Substitutions in a minibinder designed against acetolactate synthase

The target is bacterial acetolactate synthase, possibly a single domain of it.

Target sequence: MNPHTLAQPAFAQHTLHIHAQPRPEVMERVLRVVRHRGFNLCALNMEQDCQQLRITVTVESVRPIQQLWSQLVKLVDVSRVDALEQQPRIRA

Starting binder sequence: GPKSDKLRLQLEVIQPEEGLILEIPYRIEGKKRVIMGFYRIPFPKEGDSEEAERRLKERMQKAVEVIVKDIIRQARKFREEEAAEAAAQ

Co-folded model of the target and the binder:
């Protein structure tokens, strides 16, 4: 039984898709930025080959996602960061 | 799906409602094999104050970072081992 009914302030969950060079430091830099900007990591997916590294992070915070996005696009070896929007499903 | 020479890593960070246990299931998929694992870390509360709750969240956030870095290190070693095995063929 949940004793509270979601009276607390809502925070948003966001998914970012990061395109990068497949260098060892990129993942650690991404994680450092996420933590230092006050975002909690909810999920991480990584696909890597010899040509590219694609990282999908799902994060949550009360802070605007633009604060995280703007820092990720500045990272060395990161070429592109896309926000993946989720549309709510109203009816099945 | 194709099991190319790509390395895939998936993980989730799960915090139960009470916030006493951190769970991180993960999956590392290479060309020939899949490694699956699971971290389960207890975080007992030291009080009911707002300060105690903040300290708990800080400890959990630090642990998430450490654990995720370790999983990524495992994935890199896994890829290196598969590459070495393929070169030895």

Every structure and outcome here is a computer's prediction of the interface, not a laboratory measurement.

The first mutant combines R8E and L9H in the binder's first strand. Arg8 forms a salt bridge with target Glu47, while Leu9 packs against target Met46 and hydrogen-bonds to it, backbone to backbone. Predicted binding strength is far lower than for the starting design, which remains the incumbent, or best design so far. The mutant finds no reliable placement on the target. Charge repulsion and poorer hydrophobic packing are both plausible causes.

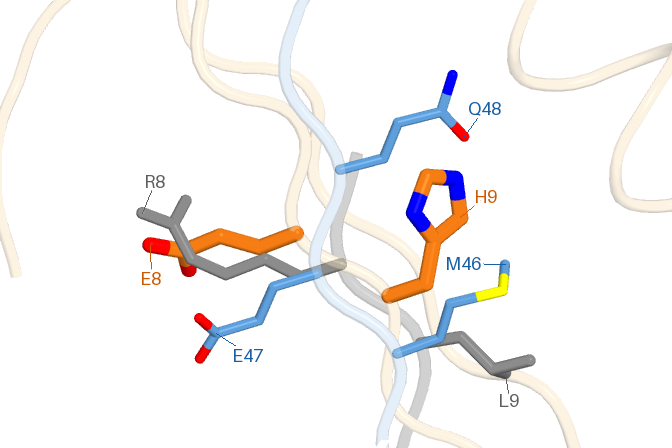
R8E and L9H beside target Met46, Glu47 and Gln48, with old side chains in gray, new ones in orange and target residues in blue. The close-ups each come from a single predicted structure, whose polar contacts are dashed; a bond that most other predictions lack is treated as absent in the text.

The next mutant carries K6N and K57N. Lys6, in the same strand, grazes target Gln48 and Asp49, and Lys57, in the binder's first helix, has no stable partner. For binding to the target, the pair is predicted to be beneficial, and it becomes the incumbent. The binder shifts: Asn6 makes a backbone hydrogen bond with target Gln48, Asn57 brushes target Asn40, and Leu11 gains packing on target Leu41 and Ala43, although Arg8 loses its salt bridge. The new seating may explain the gain, but neither substitution can be credited alone.

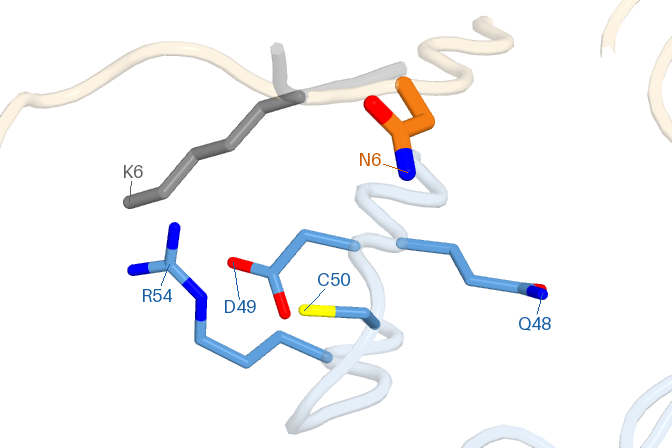
K6N near target Gln48, Asp49, Cys50 and Arg54.

R8Q, V13I and E58D are made together. Arg8 now only skims target Met46 and Glu47, Val13 packs on and pairs backbones with target Cys42, and helical Glu58 grazes target Arg35. As far as predicted binding goes, the combination is detrimental. Gln8 stays marginal and Asp58 gains a salt bridge to Arg35, but Ile13 and Asn6 lose their backbone bonds to the target. Weaker strand pairing may outweigh the added salt bridge.

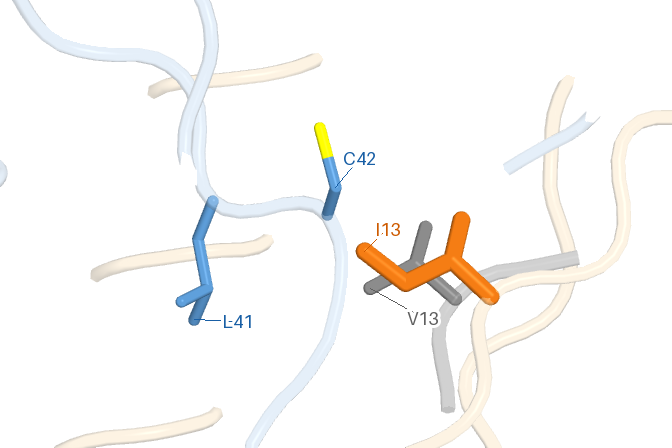
V13I beside target Leu41 and Cys42.

R79F replaces a helical arginine that has no lasting target contact in the incumbent. Modelled binding strength is higher, and the substitution is carried forward. Phe79 makes no steady contact either. Elsewhere, binder Asn6 trades its backbone pairing for hydrogen bonds to target Glu47 and the Gln48 backbone, and binder Asp5 no longer lies near target Glu47 and Asp49. Relief of that repulsion may help, but any effect of Phe79 appears indirect.

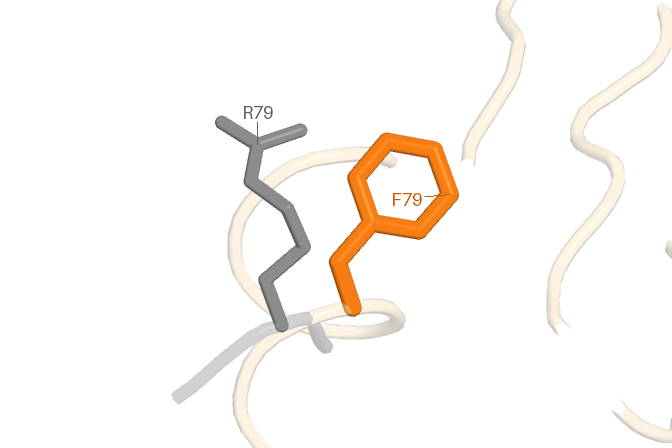
R79F, with no target residue close enough to be drawn.

V13W changes the strand valine that packs on and pairs with target Cys42. For binding, it is predicted to be very harmful. Trp13 leaves Cys42 for target Pro3, and binder Gln10, Leu11 and Gln61 all lose contacts, despite a new salt bridge from binder Lys69 to target Glu28. The indole ring is probably too large to let the strands lie together.

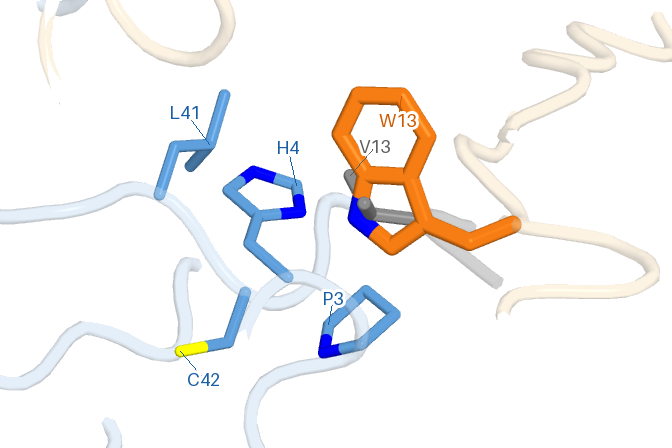
V13W with target Pro3, His4, Leu41 and Cys42.

L9T alters the leucine that rests on target Met46 and bonds to its backbone. As far as computed binding goes, it is detrimental. Thr9 keeps both interactions, though binder Gln61 loses its hydrogen bond to the backbone of target Leu41. Threonine suits a strand, but its short, partly polar side chain probably covers methionine less well.

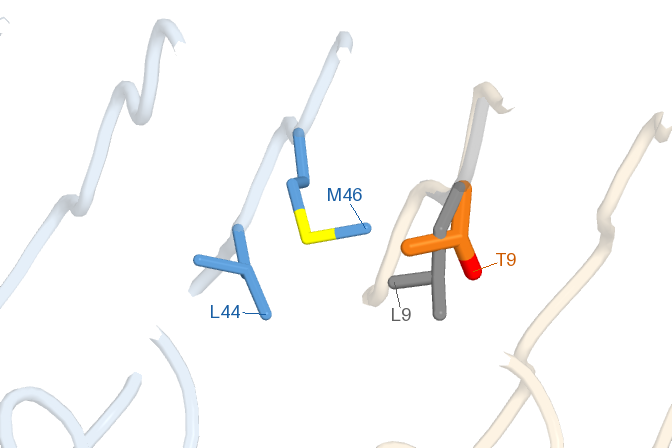
L9T beside target Leu44 and Met46.

N57S shortens the helical asparagine that now packs against target Asn40. Predicted binding strength is lower than the incumbent's. Ser57 hydrogen-bonds to Asn40, but binder Leu9 stops packing on target Met46 and Gln61 loses its bond to target Leu41. The smaller side chain may let the binder settle differently, at a cost the new bond does not repay.

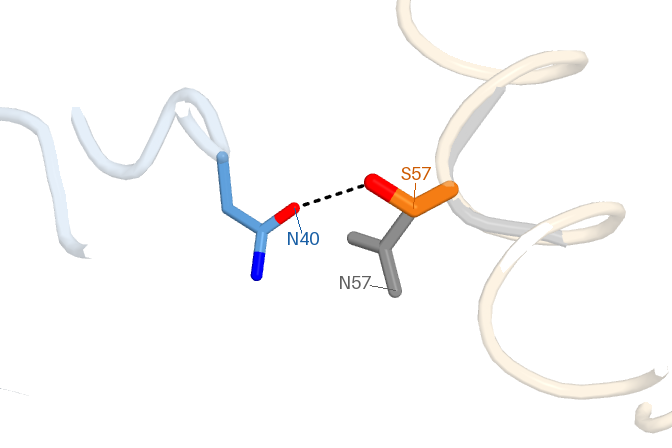
N57S beside target Asn40.

The next mutant pairs R27E with K62E. Arg27, in the binder's second strand, has no steady target contact, while helical Lys62 packs against target Arg35 despite their like charges. For binding, the pair is computed to be harmful. Glu62 keeps the packing and forms a salt bridge with Arg35, and Glu27 remains out of contact. These contacts do not explain the decline, which could come from either substitution.

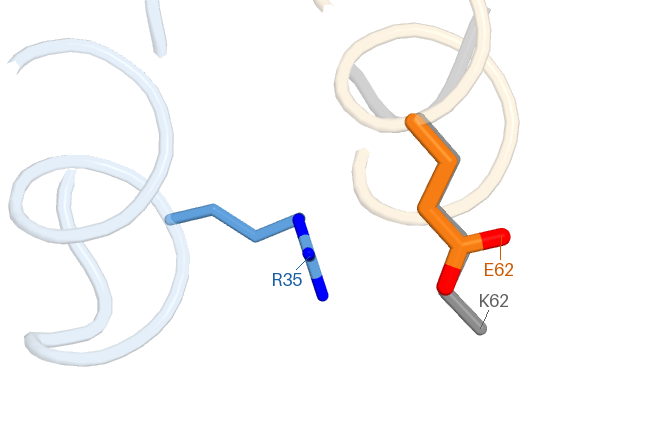
K62E beside target Arg35.

N6K is combined with E50P. Asn6 hydrogen-bonds to target Glu47 and the Gln48 backbone, and helical Glu50 has no stable partner. As far as predicted binding goes, the pair is neutral, and the incumbent stays. Lys6 only brushes target Gln48 and Asp49, and Pro50 makes no steady contact. The asparagine's hydrogen bonds therefore seem dispensable.

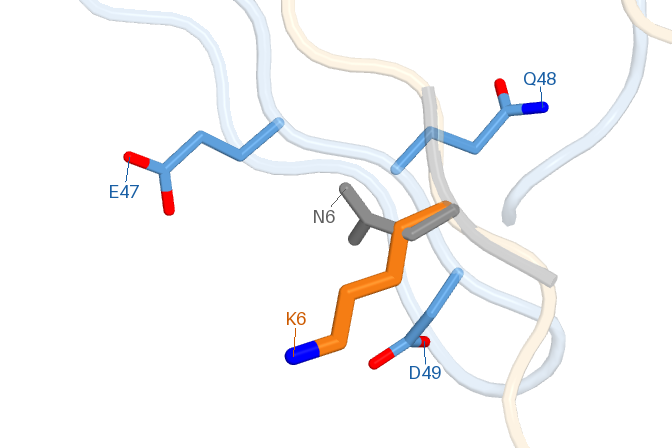
N6K near target Glu47, Gln48 and Asp49.

Q10N and V64D change both strand and helix. Gln10 hydrogen-bonds to target Asn45, and Val64 packs against target Leu31 and Leu41. Modelled binding strength falls far below the incumbent's. The binder adopts a different pose, with Asp64 salt-bridged to target Arg35 and Asn10 grazing target Cys42 and Ala43. A carboxylate is costly to bury between leucines, which may drive the rearrangement, though Q10N could contribute.

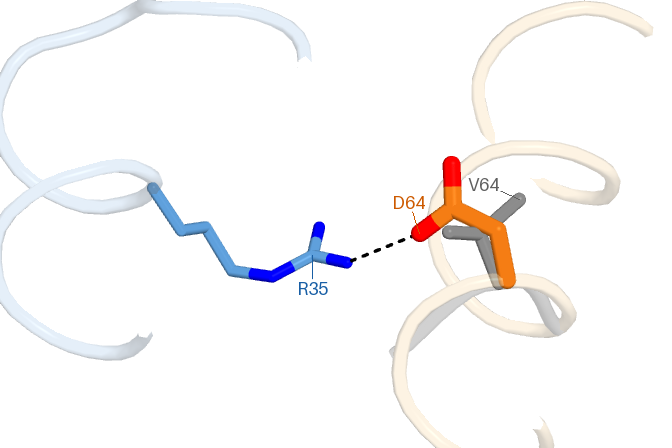
V64D and target Arg35, with the old binder laid onto the new pose.

V68P replaces a helical valine that lies against target Met27 and Leu31. For binding, it is predicted to be severely harmful. Pro68 holds neither contact, and binder Leu11, Val13 and Gln61 also lose interactions. Proline lacks the amide hydrogen needed for helical hydrogen bonding, so it probably distorts the helix where it meets the target.

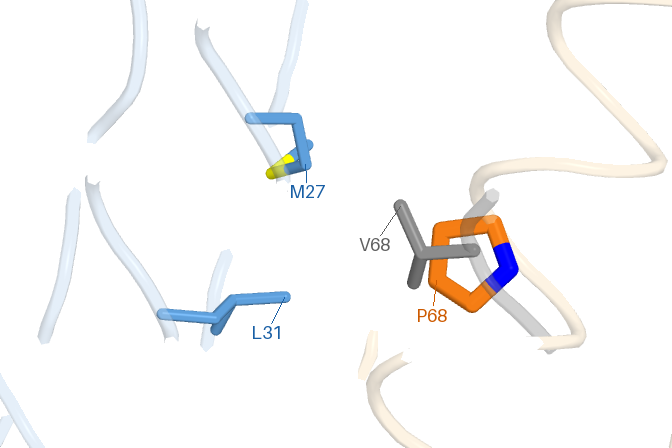
V68P with target Met27 and Leu31.

E58Q removes the charge from a glutamate that just reaches target Arg35. As far as modelled binding goes, it is neutral and is not kept. Gln58 packs on Arg35 and hydrogen-bonds to its backbone. These contacts bring no evident gain, perhaps because they lie at the rim of the interface.

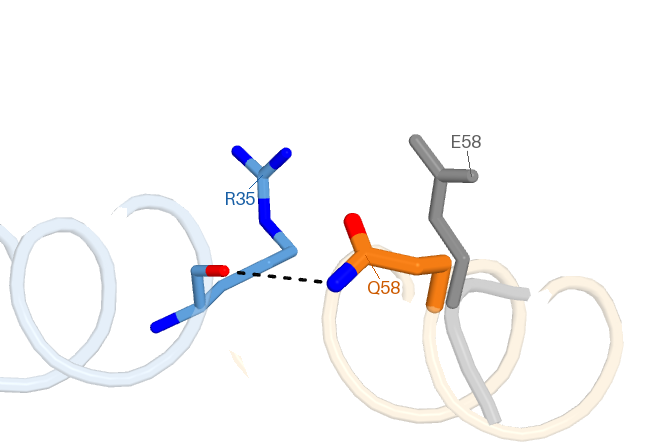
E58Q beside target Arg35.

L11F, V64M and E65Q come together. Leu11 packs on target Leu41, Ala43 and Leu44 and pairs backbones with Leu44. Val64 contacts target Leu31 and Leu41, while Glu65 packs on Leu31 and forms a salt bridge with target Arg35. Predicted binding strength is far lower than the incumbent's. The strand slips out of register, so that Phe11 pairs with target Cys42, and binder Leu7 with target Met46 instead of Gln48. Met64 only skims Leu41, and Gln65 rests on Arg35 without a salt bridge. Crowding by the larger side chains is a possible cause, but no substitution is isolated.

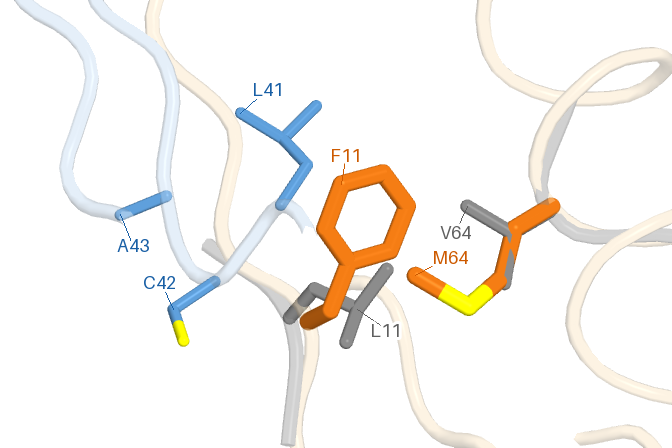
L11F and V64M near target Leu41, Cys42 and Ala43, with the old binder laid onto the new pose.

N6S changes the asparagine that bonds to target Glu47 and Gln48. For binding, it is predicted to be inconsequential, and the incumbent stays. Ser6 merely grazes target Gln48 and Asp49, while binder Leu9 loses its packing on target Met46 and Gln10 its bond to target Asn45. As with lysine, the result suggests a tolerant position.

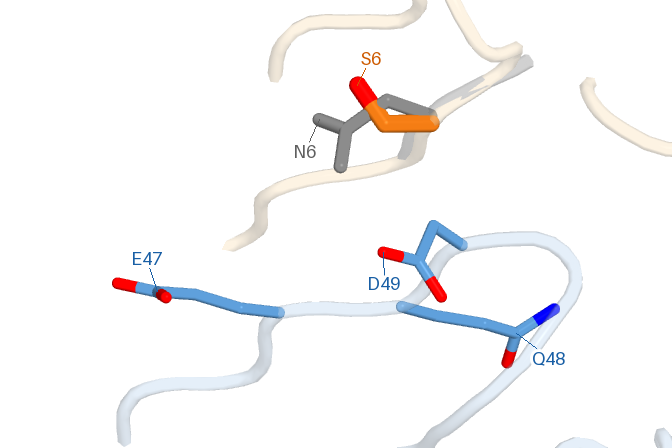
N6S near target Glu47, Gln48 and Asp49.

Q61Y replaces a helical glutamine that packs on target Arg35 and Leu41 and hydrogen-bonds to the backbones of target Phe39 and Leu41. As far as computed binding goes, it is detrimental. Tyr61 adds packing on target Val34 but loses the Leu41 hydrogen bond, and binder Lys62 no longer packs on Arg35. The ring's extra packing may not make up for what it displaces.

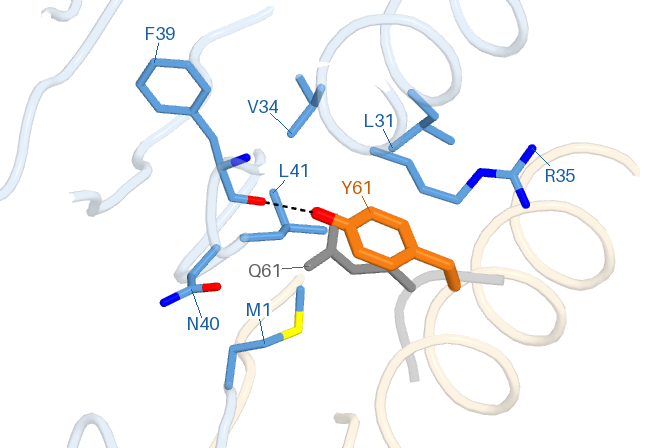
Q61Y among target Met1, Leu31, Val34, Arg35, Phe39, Asn40 and Leu41.

The next mutant combines L9V, Q61E and V68E. Leu9 lies on target Met46, Gln61 bonds to the backbones of target Phe39 and Leu41, and Val68 covers target Met27 and Leu31. Predicted binding strength is far lower, and no dependable pose emerges. Valine has less reach than leucine, glutamate cannot donate hydrogen bonds as glutamine does, and Glu68 would put a charge on a hydrophobic patch. Any of these could contribute.

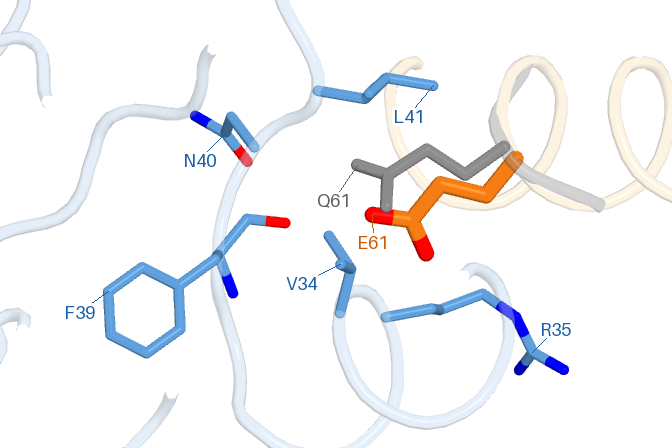
Q61E near target Val34, Arg35, Phe39, Asn40 and Leu41, with the mutant laid onto the earlier design's pose.

E12Q, Q61W and V68M are tested together. Strand residue Glu12 brushes target Cys42, Gln61 bonds to the target backbone, and Val68 packs on target Met27 and Leu31. For binding, the set is predicted to be inconsequential, and it is not adopted. Gln12 remains peripheral and Met68 keeps the valine's partners. Trp61 gives up the hydrogen bonds but packs across target Leu31, Val34, Arg35 and Leu41. Broader hydrophobic contact may compensate here, although tryptophan is not tested alone.

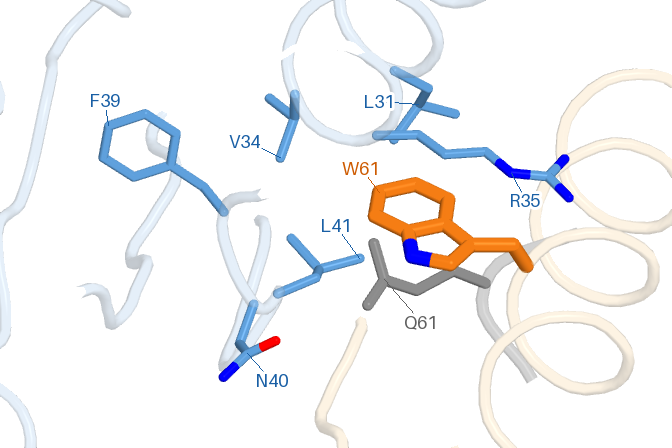
Q61W among target Leu31, Val34, Arg35, Phe39, Asn40 and Leu41.

E65D shortens the helical glutamate that packs on target Leu31 and forms a salt bridge with target Arg35. As far as predicted binding goes, it is highly detrimental. Asp65 keeps the salt bridge but loses the packing, and binder Gln61 loses its hydrogen bonds to target Phe39 and Leu41. Reaching Arg35 with a shorter side chain may pull the helix out of position, and aspartate is also a poorer helix former.

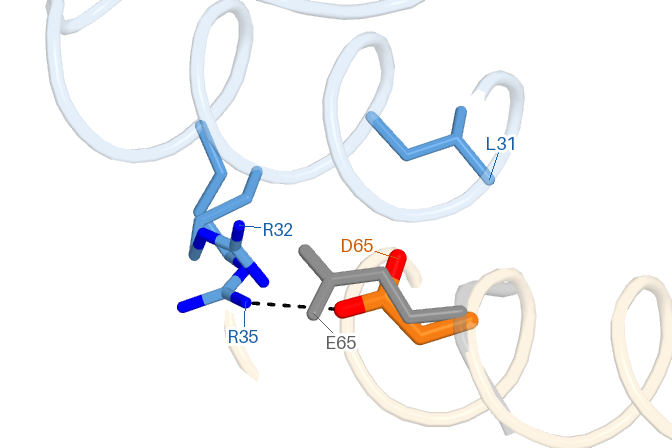
E65D near target Leu31, Arg32 and Arg35.

S4G, N6K and M36T form the next mutant. Ser4, in a loop, grazes target Asp49 and Cys50, Asn6 bonds to target Glu47 and Gln48, and Met36, in the binder's third strand, has no stable target contact. Modelled binding strength is higher, and this mutant becomes the incumbent. Gly4 and Thr36 make no steady contact, and Lys6 only skims Gln48 and Asp49. The contacts offer no explanation, and the gain belongs to the set as a whole.

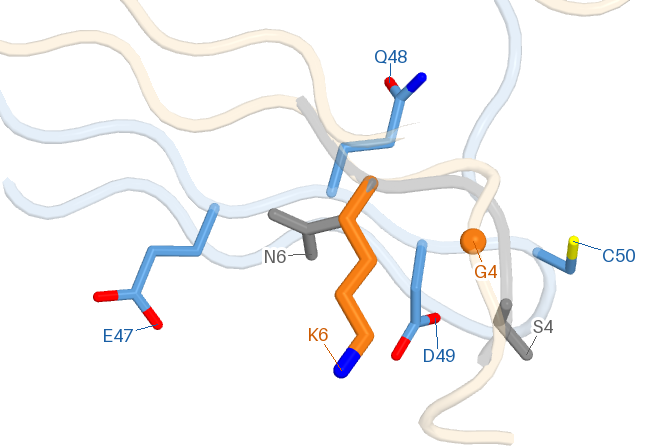
S4G and N6K near target Glu47, Gln48, Asp49 and Cys50.

This mutant is the best design overall. It has a confidently modelled interface and is predicted to bind far better than the starting design. With position 6 back to lysine, it differs from the start by S4G, M36T, K57N and R79F.

Final binder sequence: GPKGDKLRLQLEVIQPEEGLILEIPYRIEGKKRVITGFYRIPFPKEGDSEEAERRLNERMQKAVEVIVKDIIRQARKFFEEEAAEAAAQ

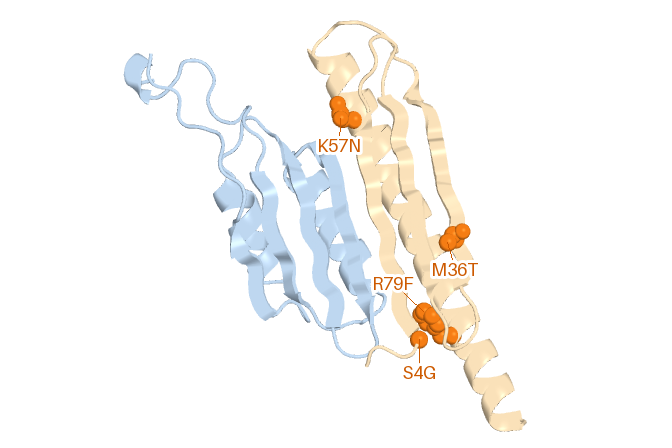
The final complex, with the target in pale blue, the binder in pale orange and side chains that differ from the start as orange spheres.

The predictions favor a binder strand paired in register with the target's strand, with binder Leu7, Leu9, Leu11 and Val13 bonded to the backbones of target Gln48, Met46, Leu44 and Cys42, respectively. Aliphatic side chains suit these positions, with leucine preferred to threonine at 9 and valine much preferred to tryptophan at 13. Binder Arg8 complements target Glu47, while position 6 accepts several polar residues.

On the binder's helix, the predictions favor hydrophobic residues at 64, 68 and 72, which together cover target Pro24, Met27, Leu31, Leu41 and Met46. Glutamine at 61 bonds to the target backbone, and glutamate at 65 is long enough to pack on target Leu31 while pairing with Arg35. They argue against charges facing the hydrophobic patch, proline at 68, aspartate at 65 and bulky rings at 11 or 13. Extra salt bridges to target Arg35 bring no predicted gain in the mutants that form them, and preserving strand pairing and helix packing appears to matter more.